User: What surface of this DUF424 domain-containing protein does the nanobody cover?

Target: MNSWIRGKDLLVAVCDADILGKTFREGRLKIEVKESFYGGKLVSLEEALAALKEASIGNIVGKEIVKSAIEEGIIHKDAVIWIGGQPHAQFIKMFYW

Starting nanobody: EVQLVESGGGLVQPGGSLRLSCVGSGRDLSNYNLGWYRQAPGQEPEFLARIYSGGITNYADSVKGRFTISRDLAKSTVYLQMDYLKPEDTAVYYCNALNIELFDYAWGQGTQVTVSS

Modelled complex:
């Protein structure tokens, strides 16, 4: 898990530990699970979900984190894209809506 | 930083169609994931559609087959074509853009769509 702050916004990037550093492809599509972006700190699933609930922007990849994020209502199931057998999702919190 | 302005909202009869536009400025949208959301009074925001920088689209089940997201990168514009509109489609519609590599994102200020006879 990695995080960044820009002004008042918090970006959190999470991947399942077993796919860190790997690349998944489907046709012309690929997802690179870059350590520089998703790495940093190894955390529990509960810690990752708590960070995503606080995030302004979330970027997640992997079967376990994506499944759990859907179950927690963090992301909509229809917003998930599958590339090479791995689910990926992004969200941006809406403000003043 | 990217900036977004929606337009094209209005009053439409049930069964009608409307095309929303979202014009971006400050950045080339070709590397942005672009999306549409809506929020009715007293409700949580609802994801509608997204077009990824690579061109792949996703739709919420509630609008699949009726709404179409598209973009014209030369005009820095993302569109939402809405067909067979129903009273339950009444909401404020918002576009957004995200480029995660640049840590750049925006929401538009919204455009009102009212479906009523």
């Amino acid at each position: 898990m990695n995080s960044w702050i820009r002004g008042k916004d918090l970006l959190v990037a999470v991947c399942d530990a077993d796919i860190l550093g790997k690349t998944f492809r489907e046709g012309r599509l690929k997802i690179e699970v870059k350590e520089s972006f998703y790495g940093g700190k190894l955390v529990s699933l509960e810690e990752a979900l708590a960070a995503l609930k606080e995030a302004s922007i979330g970027n997640i990849v992997g079967k376990e984190i994506v499944k759990s994020a859907i179950e927690e209502g963090i992301i909509h199931k229809d917003a998930v894209i599958w590339i090479g057998g791995q689910p990926h999702a992004q969200f941006i919190k809406m403000f003043y809506w | 930083e990217v900036q977004l302005v929606e337009s094209g909202g209005g009053l439409v009869q049930p069964g009608g169609s409307l095309r929303l536009s979202c014009v971006g400025s400050g950045r080339d949208l070709s590397n942005y994931n672009l999306g549409w959301y809506r929020q009715a009074p007293g409700q949580e925001p609802e994801f509608l559609a997204r077009i990824y920088s690579g061109g792949i689209t996703n739709y919420a089940d509630s609008v699949k087959g009726r709404f179409t997201i598209s973009r014209d990168l030369a005009k820095s514009t993302v569109y939402l074509q809405m067909d067979y509109l129903k009273p339950e489609d009444t909401a404020v519609y918002y576009c957004n853009a995200l480029n995660i590599e640049l840590f750049d994102y925006a929401w538009g200020q919204g455009t009102q769509v009212t479906v009523s006879s």

Model: The modelled site spans target strands bearing Arg6, Asn59, Ile81, Gln90 and Ile92, nearby loops, and helical Phe37. The starting nanobody, however, cannot be placed reliably. All structures and outcomes here are predictions, untested by experiment.

User: What does N96V/D104E/Y105H do in CDR3?

Model: Predicted affinity decreases. Neither design docks convincingly, so contacts cannot explain why.

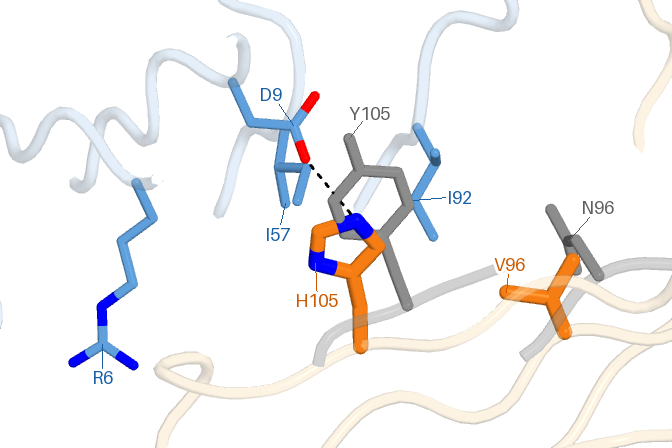
Y105H and N96V near target Arg6, Asp9 and Ile92, with old side chains gray, new ones orange and target residues blue. These views use one predicted model apiece and draw its polar contacts as dashes; some don't hold up in repeat predictions, and the text doesn't count them.

User: And I56R in CDR2?

Model: It is predicted to be deleterious. A charge replaces a hydrophobic side chain, with no dependable pose to interpret.

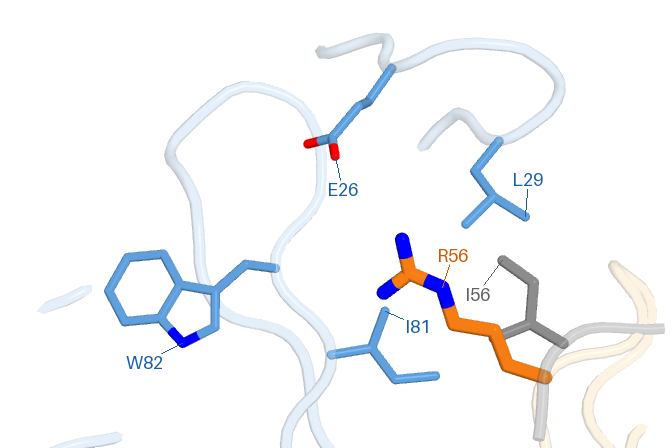
I56R near target Leu29 and Ile81.

User: What about Y52F/L98V/Y105R?

Model: Predicted affinity is lower. These CDR2 and CDR3 mutations leave placement uncertain, and the start remains the current lead.

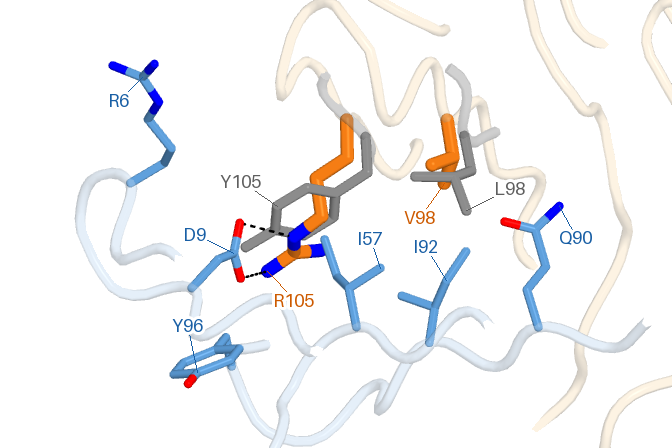
Y105R and L98V near target Asp9, Gln90 and Ile92.

User: And Y52H/N99D/I100N?

Model: Predicted affinity increases, making this candidate the current lead. A defined pose emerges, with binder His52 against target Ile81. In CDR3, Asp99 forms a backbone hydrogen bond to target Gln90, and Asn100 to target Asn59 and Gln90. No single mutation can be credited.

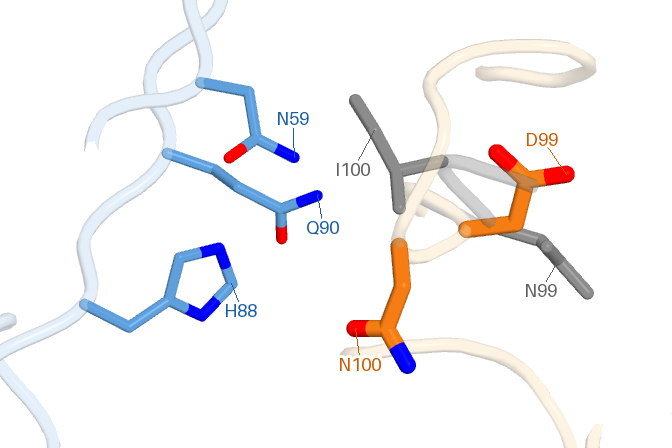
I100N and N99D near target Asn59 and Gln90, with the old binder superimposed on the new pose.

User: How does G54S/I56V/Y105W compare?

Model: It is expected to reduce affinity, and the pose becomes uncertain. Binder Ile56 rests on target Leu29 and Ile81 in the current lead, while Tyr105 hydrogen-bonds to target Asp9. Resizing them may disturb that fit.

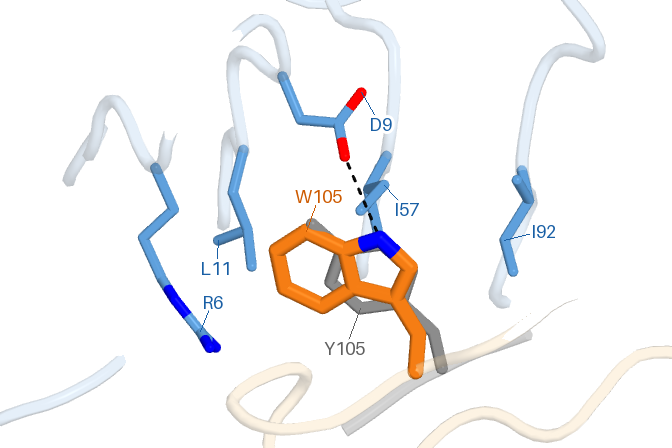
Y105W near target Arg6, Asp9 and Ile57.

User: What about R50W/N58D/F103Y?

Model: Predicted affinity decreases sharply, with no reliable placement. Binder Asn58 and Phe103 previously hydrogen-bond to target Val80 and Arg6, respectively, but the responsible mutation is unclear.

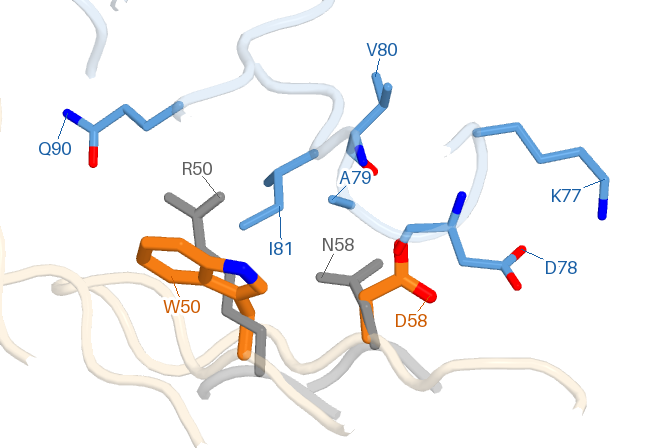
R50W and N58D near target Ala79, Val80 and Gln90.

User: And L98A/L102G/Y105T?

Model: This is expected to enhance affinity and becomes the current lead. All three CDR3 side chains shrink. Ala98 and Thr105 still touch target Ile92, although the bond to target Asp9 and most of binder Leu102's packing disappear. Binder Glu101 gains a backbone bond to target Asn59, and Phe103 settles against target Trp4 and Arg6. Less bulk may let the loop seat better.

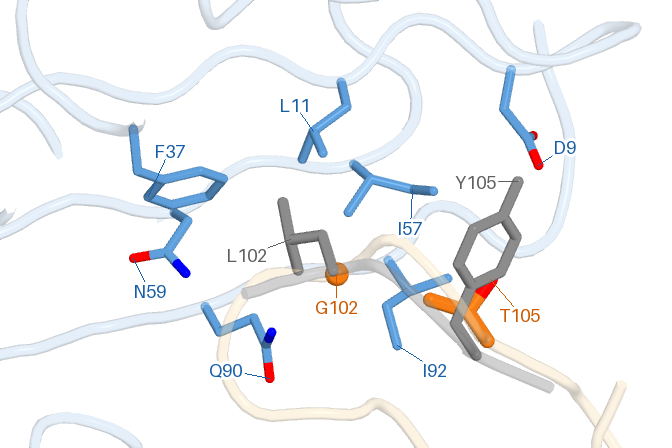
L102G and Y105T near target Leu11, Ile57 and Ile92.

User: What does N100D do?

Model: It is predicted to be neutral and is not kept. Its bonds to target Asn59 and Gln90 persist, plausibly because they use the binder's backbone. Binder Thr105 loses contact with target Ile57.

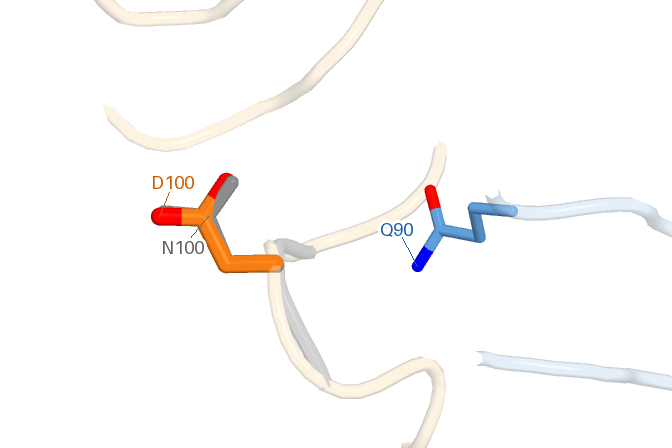
N100D near target Gln90.

User: And I56F/D99E/E101K?

Model: Predicted affinity is much lower, and docking is unreliable. In the current lead, Asp99 and Glu101 bond to target Gln90 and Asn59. Lengthening one and reversing the other's charge might unsettle CDR3, though the bulkier CDR2 residue could also matter.

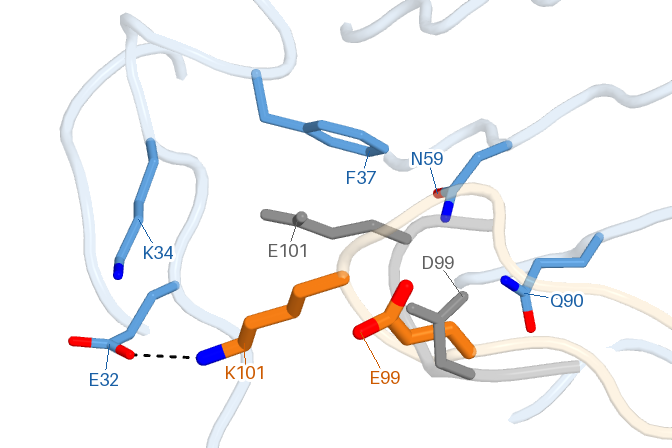
E101K and D99E near target Lys34, Phe37 and Gln90.

User: How about G55T/E101P/F103I?

Model: It is predicted to be strongly deleterious, leaving no clear pose. Proline lacks the backbone NH that binder Glu101 may offer target Asn59, and isoleucine removes the ring lying against target Trp4 and Phe37.

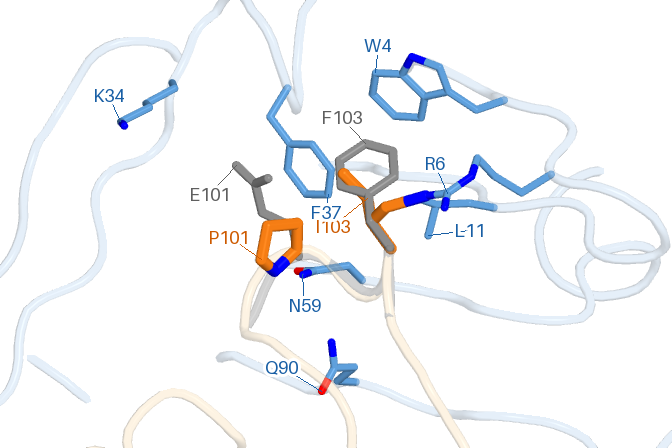
E101P and F103I near target Trp4, Phe37 and Asn59.

User: And G54Y/N96R/F103P?

Model: Predicted affinity decreases greatly. Binder Tyr54 gains hydrophobic packing and Arg96 a salt bridge to target Asp9, but the pose shifts. Binder Pro103 lacks phenylalanine's packing against target Arg6 and Leu11, framework Phe47 leaves its target loop, and binder Glu101 approaches the like-charged target Glu32. These costs apparently outweigh the gains.

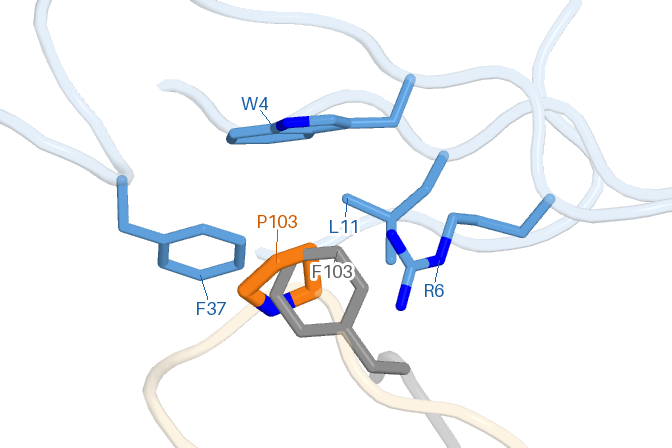
F103P near target Trp4, Arg6, Leu11 and Phe37.

User: What does N58L do?

Model: It is predicted to be beneficial and joins the current lead. This CDR2 position trades a hydrogen bond to target Val80's backbone for packing against target Ala79 and Ile81. Leucine probably suits that nonpolar patch better than an amide does.

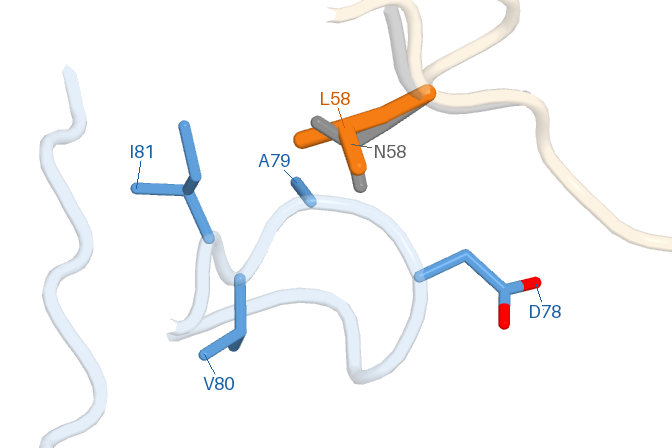
N58L near target Ala79, Val80 and Ile81.

User: And N33Y/I56S/D99P?

Model: Predicted affinity is far lower, with placement unresolved. Binder Asn33, in CDR1, and Asp99 both hydrogen-bond to target Gln90 in the current lead. Tyrosine and proline may disrupt this network, while serine offers target Leu29 and Ile81 little nonpolar surface.

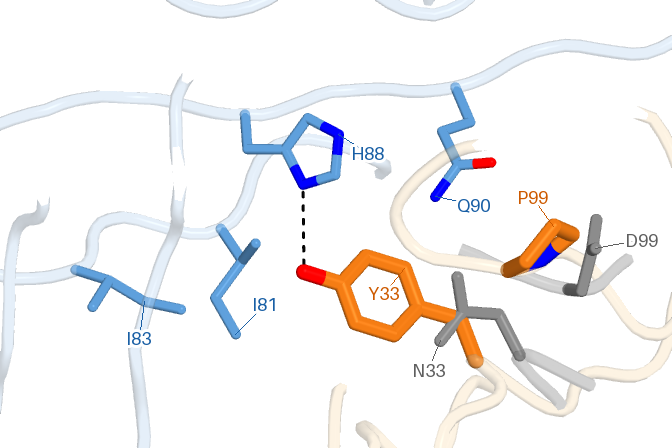
N33Y and D99P near target His88 and Gln90.

User: What about Y59L?

Model: Predicted affinity is essentially unchanged, so tyrosine stays. Either side chain at this CDR2 position only grazes target Asp78.

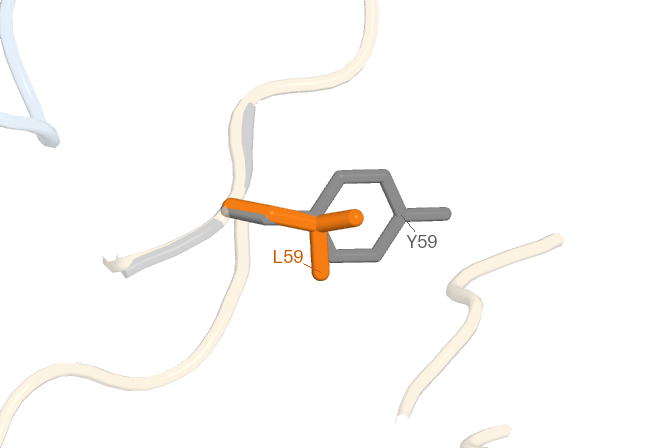
Y59L, with no target residue close enough to draw.

User: And F103D?

Model: This mutation is expected to reduce affinity severely. Aspartate forms a salt bridge with target Arg6 but gives up packing against target Trp4, Arg6, Leu11 and Phe37. Binder Glu101 also loses its bond to target Asn59. A charge pair evidently cannot replace the ring in this largely hydrophobic pocket.

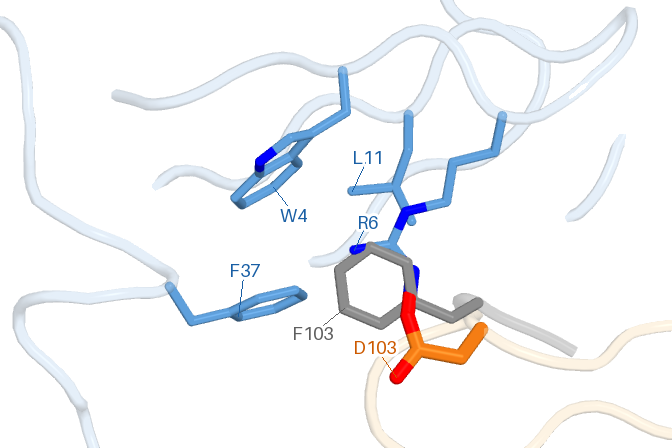
F103D near target Trp4, Arg6, Leu11 and Phe37.

User: How does N96V/A97F/N100Q fare?

Model: Predicted affinity decreases steeply. Binder Gln100 keeps the backbone bonds, but Ala98 loses its packing against target Ile92 and Phe97 finds no steady partner. These modest changes do not fully explain the drop.

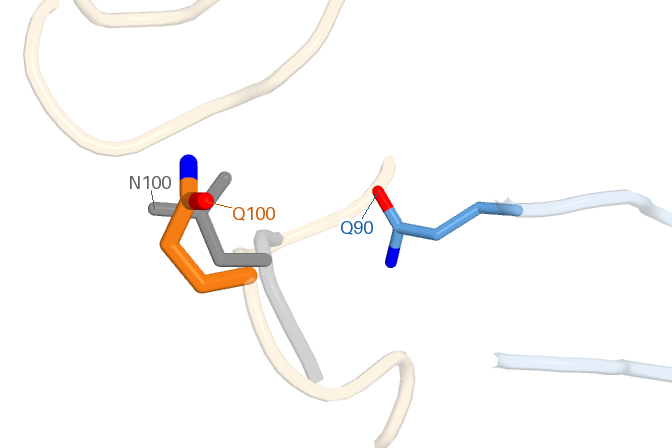
N100Q near target Gln90.

User: And R50N/E101S/G102Y?

Model: The candidate is predicted to be highly deleterious and lacks a trustworthy pose. Shortening binder Arg50 may break its bond to target Gln90's backbone, and tyrosine may crowd target Leu11 and Ile57, which glycine only brushes.

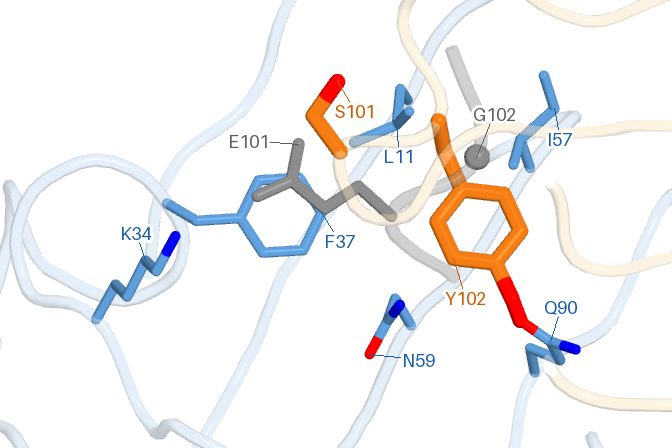
G102Y and E101S near target Leu11, Phe37 and Ile57.

User: What about L58V/Y59F/E101D?

Model: Predicted affinity is lower. Binder Val58 and Asp101 retain their predecessors' partners, and Ile56 even gains contact with target Ile83, so the contacts offer no clear explanation.

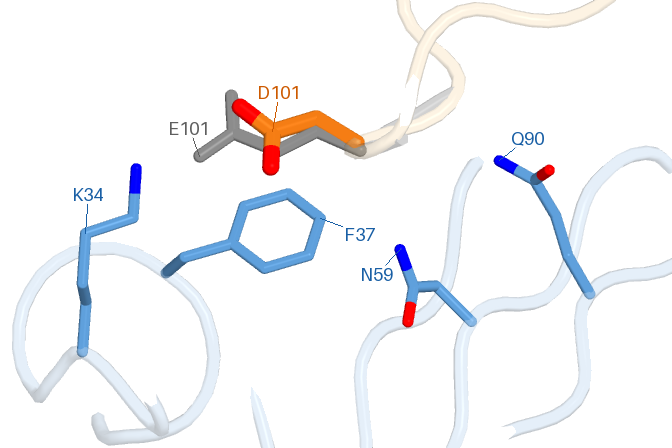
E101D near target Lys34, Phe37 and Asn59.

User: Which design is best overall?

Model: The current lead, carrying Y52H/N58L/L98A/N99D/I100N/L102G/Y105T. Its predicted affinity is far higher than the start's, with moderate confidence in the interface.

Final nanobody: EVQLVESGGGLVQPGGSLRLSCVGSGRDLSNYNLGWYRQAPGQEPEFLARIHSGGITLYADSVKGRFTISRDLAKSTVYLQMDYLKPEDTAVYYCNAADNEGFDTAWGQGTQVTVSS

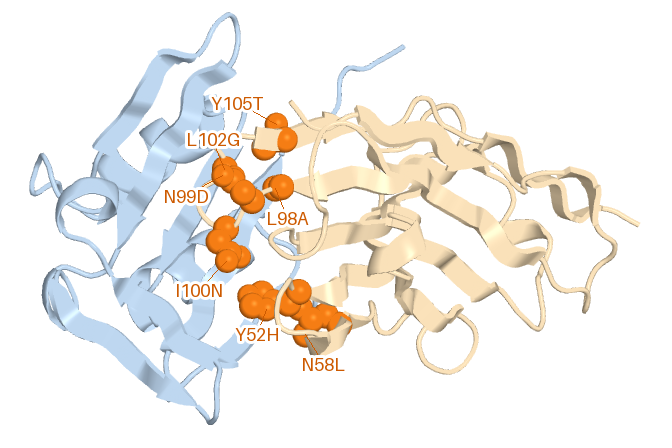
The final complex, with the target pale blue, the binder pale orange and side chains that differ from the start as orange spheres.

User: What does this target want from a binder?

Model: The predictions favor a CDR3 whose backbone at positions 99 to 101 hydrogen-bonds to target Asn59 and Gln90, with binder Asn33 and Arg50 also engaging Gln90. They favor phenylalanine at binder 103, against target Trp4, Arg6, Leu11 and Phe37, and small residues at binder 98, 102 and 105, although that trio is supported only as a group.

In CDR2, His52, Ile56 and Leu58 gather around target Ile81, with leucine preferred to asparagine at 58. The framework extends the modelled interface: Phe47 covers target His76, Asp78 and Ala79, Asp61 pairs with target Lys77, and Pro45, Tyr94 and Trp107 meet target Met94.

The clearest thing to avoid is replacing the binder's Phe103 with an acidic side chain, even for a salt bridge. Prolines in the bonding stretch of CDR3 and bulky residues at 97 or 102 also look unfavorable, though they appear only alongside other mutations.